The target was a DeoR family transcriptional regulator from Brochothrix thermosphacta.

Target sequence: MLKEERHKLILNELDATGLFDLKAFSRAYEMSEMTLYRDLQYLETTGKLIRISGGAKLLPIDSCVVCHKQPQSKRQRITLHLISGVEKKACCAHCALIYLEKHMKEVQQIF

Starting antibody Fv, numbered sequentially along each chain: VH: EVQLLESGGGLVQPGGSLRLSCAASGFSFNLYIMSWVRQAPGKGLEWVSAIIGNKGRTYYADSVKGRFTISRDNSKNTLYLQMNSLRAEDTAVYYCARMRVSRGRYADLWGRGTLVTVSS VL: QSVLTQPPSVSAAPGQKVTISCSGSSSNIGKKGVSWYQQLPGTAPKLLIYDNSNRPSGIPDRFSGSKSGTSATLGITGLQTGDEADYYCGTWDSSGKYAVFGGGTKLTVL

Predicted starting complex, target first:
Amino acid sequence: MLKEERHKLILNELDATGLFDLKAFSRAYEMSEMTLYRDLQYLETTGKLIRISGGAKLLPIDSCVVCHKQPQSKRQRITLHLISGVEKKACCAHCALIYLEKHMKEVQQIF
Amino acid sequence: EVQLLESGGGLVQPGGSLRLSCAASGFSFNLYIMSWVRQAPGKGLEWVSAIIGNKGRTYYADSVKGRFTISRDNSKNTLYLQMNSLRAEDTAVYYCARMRVSRGRYADLWGRGTLVTVSS
Amino acid sequence: QSVLTQPPSVSAAPGQKVTISCSGSSSNIGKKGVSWYQQLPGTAPKLLIYDNSNRPSGIPDRFSGSKSGTSATLGITGLQTGDEADYYCGTWDSSGKYAVFGGGTKLTVL
């Protein structure tokens, strides 16, 4: 299975159930746990999941990409559009600037 | 719309052959483990076979090993079950199912089924 | 072959509660996630519960699942005549490569 296909499947399973079990997935799809571990490391940088012991969890779509808190007001939420097409949320301007400082080459626009 | 639709069932004599098809639509078929599950009239569900992803390994229930072959054509979003050396006990409704994986392994999407009758 | 044991039938009155058991072993239910399926008369199975207790979107909360040791239980509260169906538990086999199903339980709503 190609890396991109594998990542898409991991995200689809997370979207469906909110949880990814690394050992179960490795056994079912006959993939190495190390490959899946590296996939989860990479996918965590997209902000759609948090790694946990034995797998990953889905973050709520409106969680702050920096502090992981839910924004108290949707009007105060800041959206960062990445060149990849991915959207990230920040709960305030401070968190948005922290993200930008680390990922400036990846961010296309902010609003 | 996310769908699975089986076809190819019918009446066949013992020792005969039949090929079932399952057309998938509305999802990335090539990514998923797909299964055949059968149900004899008045009986429960019996897992028959599974195929893992693109060029993935195939698995069979002992009752069908050597007689049935699962395959897929990802360019046509179609799952197949080739059934050879059919026996009366193979008479059942055959379901196509999409498998999901989390802590368990479960079928979240089922087709309507296609009836196979093996009788002289 | 079924390695999961279910009662052949259960019944209860409309509005009442029923439970359906599924008994397995330490190598399947004891270590693996359990799913539950509803099969209405003349229809394909439908997923009710996955990972022991989780409901897919669209399944009402009067359907519940639990697991204890090597047994799983499907609970249905507020029974309706439309709940008359066959119910199957499912899990992985001991190798983690195959699916196995219980023998099924016919629910009658009297």

All structures here were computed, and every outcome was a prediction drawn from them rather than a measurement.

Step 1 changed VH Tyr32 to Asn and VH Tyr106 to Pro. Tyr32 had packed on target Leu9 and hydrogen-bonded to target Asn12, while Tyr106 grazed target Thr17. Under these substitutions, predicted binding was worse than for the starting design, which remained the reference. The complex could not be modelled reliably. Losing the ring at VH 32 or constraining CDR-H3 with proline could each have contributed.

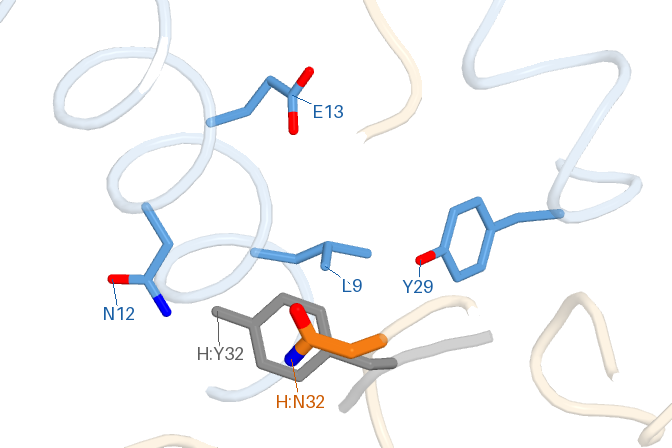
VH Tyr32 to Asn near target Leu9, Asn12, Glu13 and Tyr29, with the old side chain gray, the new one orange and target residues blue. Each close-up shows one of several predicted models, with close polar atoms joined by dashes; the text goes by what most predictions agree on, which may be fewer bonds.

Step 2 changed VH Tyr32 to Phe and VH Tyr59 to Arg, the latter replacing a ring that packed on target Glu30 and hydrogen-bonded to it. The effect on predicted binding was detrimental, and the reference stood. Phe32 gave up the tyrosine's contacts with target Leu9 and Asn12 and only brushed target Glu13 and Tyr29. Arg59 formed a salt bridge with target Glu30, and the VH Leu31 backbone gained a hydrogen bond to target Tyr29. These gains apparently did not make up for what the tyrosines had supplied.

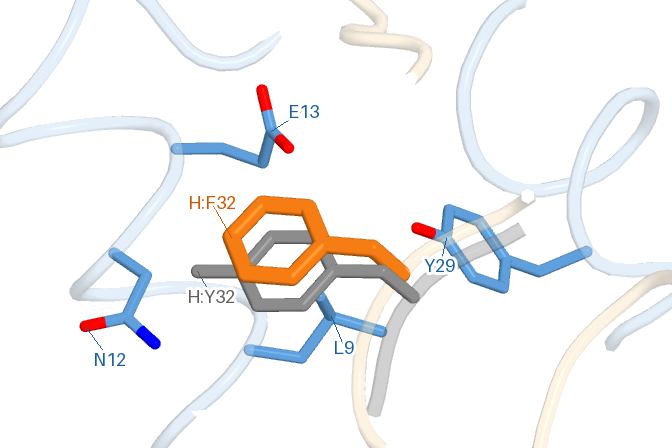
VH Tyr32 to Phe, with target Leu9, Asn12, Glu13 and Tyr29.

Step 3 changed VH Asn54 to Gly and VL Lys32 to Tyr. Asn54 had no consistent contact, and Lys32 sat close to the likewise positive target Arg27. The variant was predicted to gain affinity and became the reference. Tyr32 of VL lightly touched target Arg27, Gly54 grazed target Met1, and the backbones of VH Leu31 and Ile33 gained hydrogen bonds to target Tyr29. Relief of charge repulsion was a plausible reason, though the glycine may also have helped the loops settle.

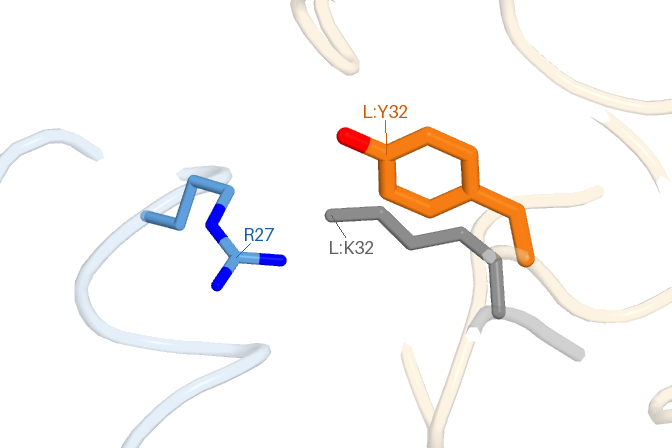
VL Lys32 to Tyr, with target Arg27.

Step 4 changed VH Arg100 to Leu and VH Arg105 to Phe, both in CDR-H3. Arg100 had packed on target Glu13 and Ala16 and formed a salt bridge with that glutamate, while Arg105 rested on target Ala28. Predicted binding was worse, and neither substitution was kept. Leu100 retained only packing on target Glu13, and Phe105 found no steady partner. VH Leu31 lost its backbone bond to target Tyr29. New contacts elsewhere, including a VL Gly96 backbone bond to target Arg27, seemed insufficient compensation.

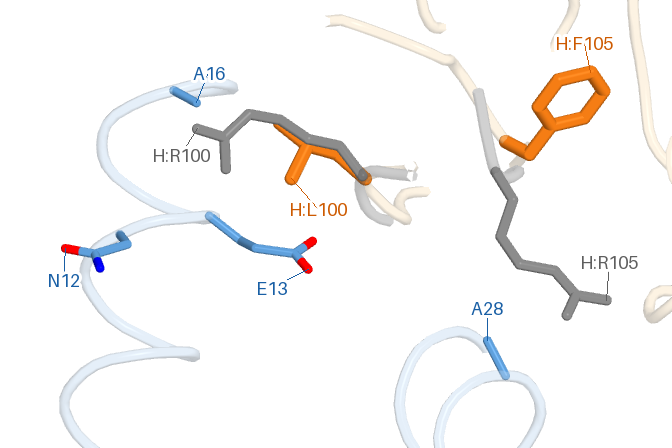
VH Arg100 to Leu and Arg105 to Phe, with target Asn12, Glu13, Ala16 and Ala28.

Step 5 changed VH Gly53 to Asn and VH Ser102 to Glu. Gly53 had skimmed target Met1 and Tyr29, and Ser102 lay lightly against target Thr17, Asp21 and Ala24. The computed effect on binding was detrimental, so the reference was unchanged. Asn53 packed more fully on the glycine's neighbors, but Glu102 only brushed target Thr17 and Leu19, and VH Arg100 left target Ala16. A longer, acidic side chain may have fitted poorly near target Asp21.

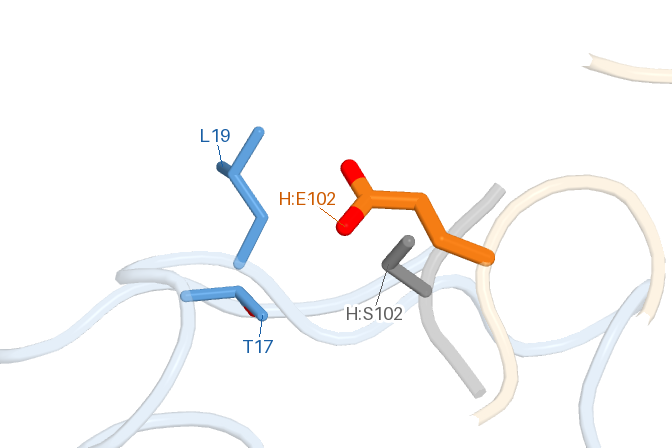
VH Ser102 to Glu, with target Thr17 and Leu19.

Step 6 made three conservative substitutions in VH: Leu31 to Ile, Arg100 to Lys and Tyr106 to Phe. Leu31 had packed on target Glu5, Lys8 and Leu9, with Arg100 still paired to target Glu13 and Tyr106 grazing target Thr17. The variant was predicted to lose affinity and was dropped. Ile31 and Phe106 reproduced the old contacts. Lys100 kept the charge but lost the salt bridge and the packing on target Ala16, making it the likeliest contributor.

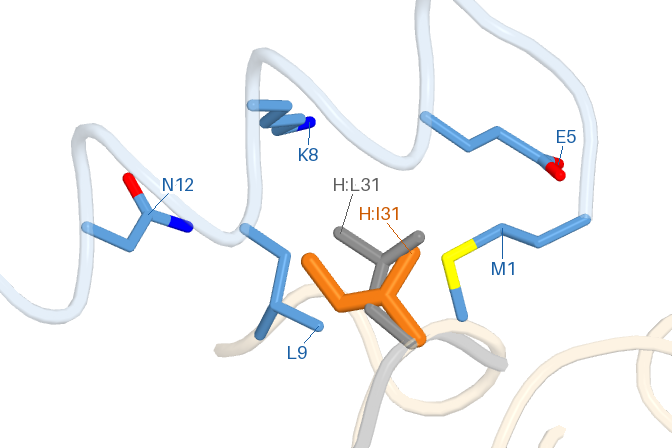
VH Leu31 to Ile, with target Met1, Glu5, Lys8, Leu9 and Asn12.

Step 7 changed VH Arg57 to Asn, VH Arg100 to Tyr and VH Ser102 to Lys. The arginines had formed salt bridges with target Glu30 and Glu13, respectively, and the serine lay near target Asp21. Predicted binding was far worse, and the reference held. No dependable pose emerged. Removing both charge pairs while enlarging VH 102 may have disturbed too much at once.

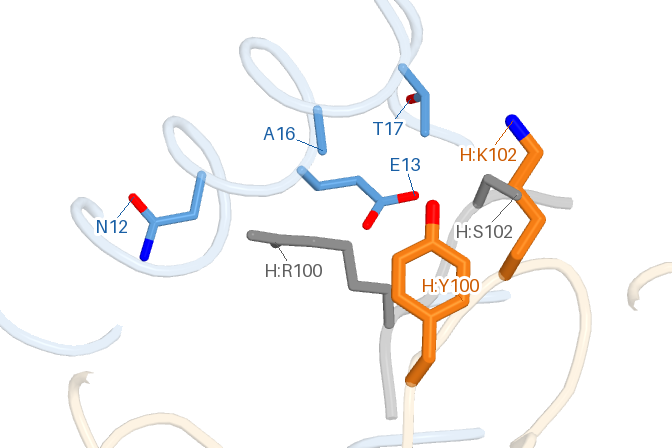
VH Arg100 to Tyr and Ser102 to Lys, with target Asn12, Glu13, Ala16 and Thr17.

Step 8 changed VH Leu31 to Ala, VH Ile52 to Leu and VH Arg100 to Lys. Leu31 had covered part of the target's first helix, Ile52 packed on target Tyr29, and Arg100 engaged target Glu13. The predicted effect was strongly detrimental, and the variant was discarded. Its placement on the target was uncertain. Since Lys100 had accompanied a milder loss in step 6, trimming VH 31 or reshaping VH 52 probably added to the damage.

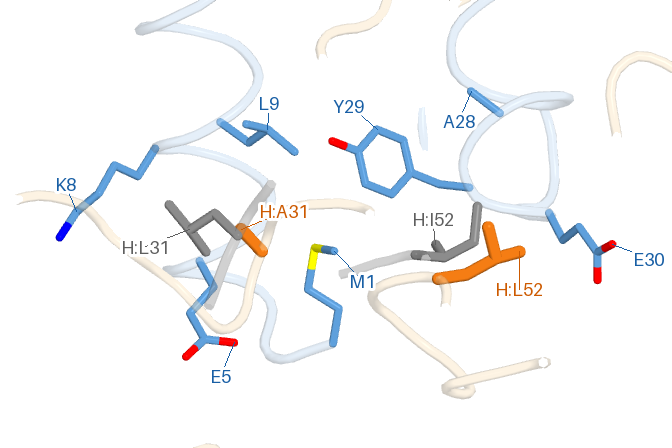
VH Leu31 to Ala and Ile52 to Leu, with target Met1, Glu5, Lys8, Leu9, Ala28, Tyr29 and Glu30.

Step 9 changed VH Tyr59, a partner of target Glu30, to His, and VH Arg100, the partner of target Glu13, to Ile. The variant was expected to lose affinity and was not carried forward. His59 preserved the hydrogen bond but not the packing, while Ile100 packed on target Glu13 alone. Together with step 2, this suggested that a polar link at VH 59 did not fully replace the tyrosine ring, although neither step isolated that position.

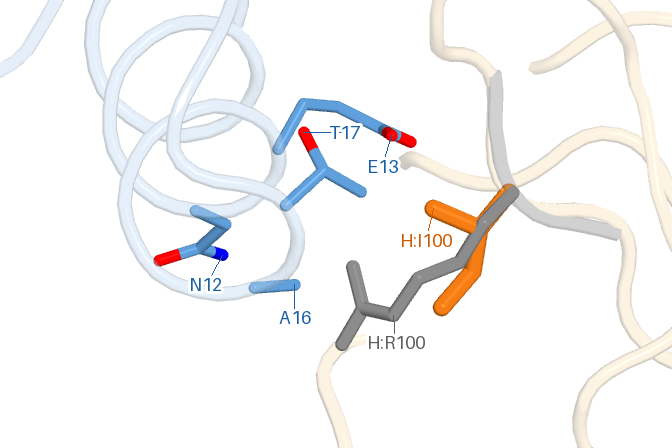
VH Arg100 to Ile, with target Asn12, Glu13, Ala16 and Thr17.

Step 10 changed VH Ser28 to Ala, VH Arg103 to His and VH Tyr106 to Glu. Ser28 had hydrogen-bonded to target Lys8, Arg103 packed on target Asp21, and Tyr106 grazed target Thr17. Modelled binding was far worse, leaving the reference in place. No trustworthy arrangement was found. Making CDR-H3 more negative beside an acidic surface was one possible reason, and the missing serine hydroxyl another.

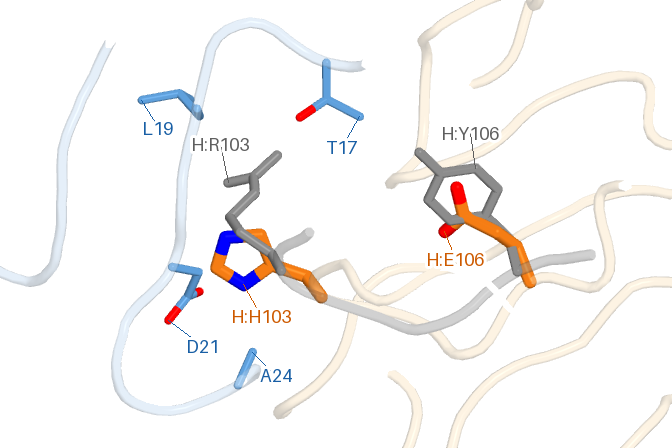
VH Arg103 to His and Tyr106 to Glu, with target Thr17, Leu19, Asp21 and Ala24.

Step 11 changed VH Tyr106 to Met and VL Gly96 to Asn. The tyrosine had only marginal contact with target Thr17, and the glycine had no steady partner. The effect on predicted binding was favorable, and this variant became the reference. Met106 still just grazed target Thr17, and Asn96 stayed unengaged, so the contacts did not explain the gain.

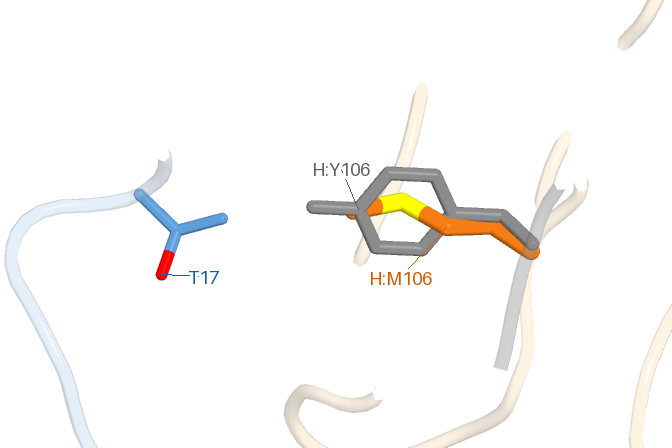
VH Tyr106 to Met, with target Thr17.

Step 12 changed VH Val101 to Leu and VL Tyr50 to Val. Val101 had nestled among target Ala24, Phe25, Ala28 and Tyr29, while the framework residue Tyr50 packed on target Thr17. The variant was predicted to lose much of its affinity and was set aside. The complex had no reliable pose. Leucine may have been the wrong shape for this hydrophobic patch, though losing the VL ring could also have mattered.

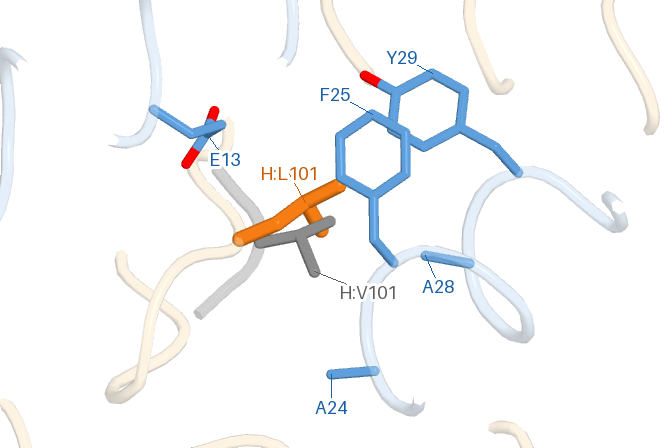
VH Val101 to Leu, with target Glu13, Ala24, Phe25, Ala28 and Tyr29.

Step 13 changed VH Met99 to Glu and VH Arg100 to Thr, and returned VL Asn96 to Gly. Of the old residues, only Arg100 had steady contacts, on target Glu13 and Ala16. Predicted binding was better, and all three were carried into the new reference. Thr100 packed on target Glu13 and Thr17, Glu99 had no steady partner, and Gly96 brushed target Arg27. CDR-H1 shifted its contacts: VH Leu31 and Tyr32 now packed on target Asn12, and the Leu31 backbone bonded to that residue instead of target Tyr29. VH Asn30 and Leu31 both left target Glu5. The salt bridge at VH 100 was thus dispensable here, perhaps because a small polar residue allowed a different seating.

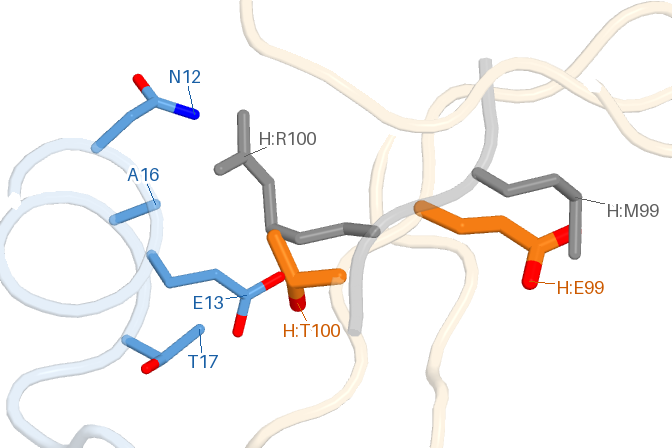
VH Arg100 to Thr and Met99 to Glu, with target Asn12, Glu13, Ala16 and Thr17.

Step 14 changed VH Val101 to Thr and VH Arg105 to Asn. Val101 had packed on target Ala24, Phe25 and Ala28, with its backbone bonded to target Glu13, whereas Arg105 no longer had a steady contact. The computed effect on binding was strongly detrimental, and the reference was retained. The pose could not be established. Threonine matches valine's shape but would put a hydroxyl against a nonpolar surface. With step 12, this suggested that both shape and hydrophobicity mattered at VH 101.

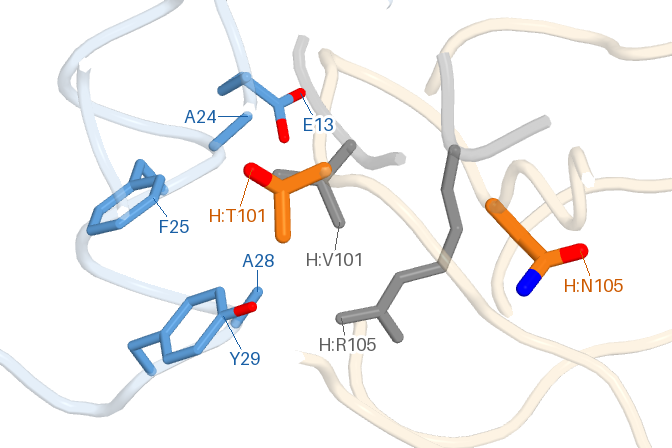
VH Val101 to Thr and Arg105 to Asn, with target Glu13, Ala24, Phe25, Ala28 and Tyr29.

Step 15 changed VH Gly54 to Tyr and returned VH Thr100 to Arg. Gly54 had skimmed target Glu5 and Leu9, and Thr100 packed on target Glu13 and Thr17. The variant was predicted to lose affinity and was not kept. Tyr54 found no steady partner. Arg100 restored its salt bridge, and VH Leu31 returned to target Glu5 and Tyr29, while the contacts gained on target Asn12 disappeared. This reversal suggested that VH 100 influenced how CDR-H1 sat, although Tyr54 may have shared in the loss.

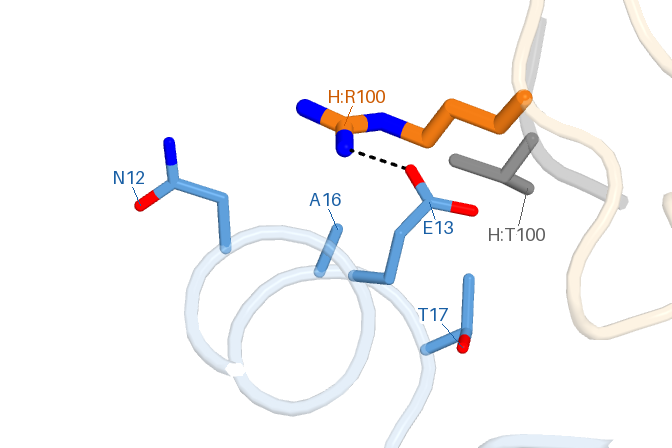
VH Thr100 to Arg, with target Asn12, Glu13, Ala16 and Thr17.

The best design was the reference from step 13, with a confidently modelled interface and far better predicted binding than the start. It carried VH Gly54, Glu99, Thr100 and Met106, together with VL Tyr32.

Final sequence: VH: EVQLLESGGGLVQPGGSLRLSCAASGFSFNLYIMSWVRQAPGKGLEWVSAIIGGKGRTYYADSVKGRFTISRDNSKNTLYLQMNSLRAEDTAVYYCARETVSRGRMADLWGRGTLVTVSS VL: QSVLTQPPSVSAAPGQKVTISCSGSSSNIGKYGVSWYQQLPGTAPKLLIYDNSNRPSGIPDRFSGSKSGTSATLGITGLQTGDEADYYCGTWDSSGKYAVFGGGTKLTVL

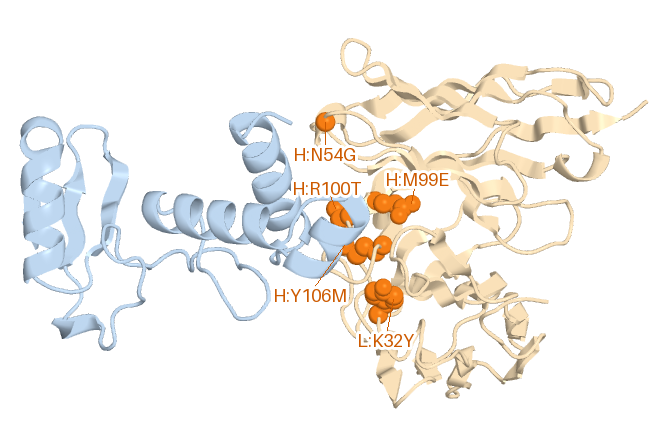
The whole final complex, with the target pale blue, the binder pale orange and side chains that differ from the start as orange spheres.

For this target, the predictions favored compact hydrophobic residues on its second helix: VH Val101 against target Ala24, Phe25 and Ala28, and VH Ile33 and Ile52 against target Tyr29. On the first helix they favored VH Leu31 and Tyr32 packed around target Asn12. Target Glu30 was served by salt bridges from VH Arg57 and VL Lys97 and by the ring and hydroxyl of VH Tyr59. Small polar residues suited VH 100 and 102, with Thr100 packing on target Glu13 and Thr17, and Ser102 hydrogen-bonding to target Glu13 and the Asp21 backbone. Beside them, VH Arg103 lay on target Thr17 and Leu19, while neutral VL Tyr32 packed on target Arg27.

The predictions argued against a positive charge at VL 32, a larger or polar residue at VH 101, long charged side chains at VH 102, and replacing the tyrosines at VH 32 and 59. Because every step combined substitutions, these preferences remained inferences about individual positions.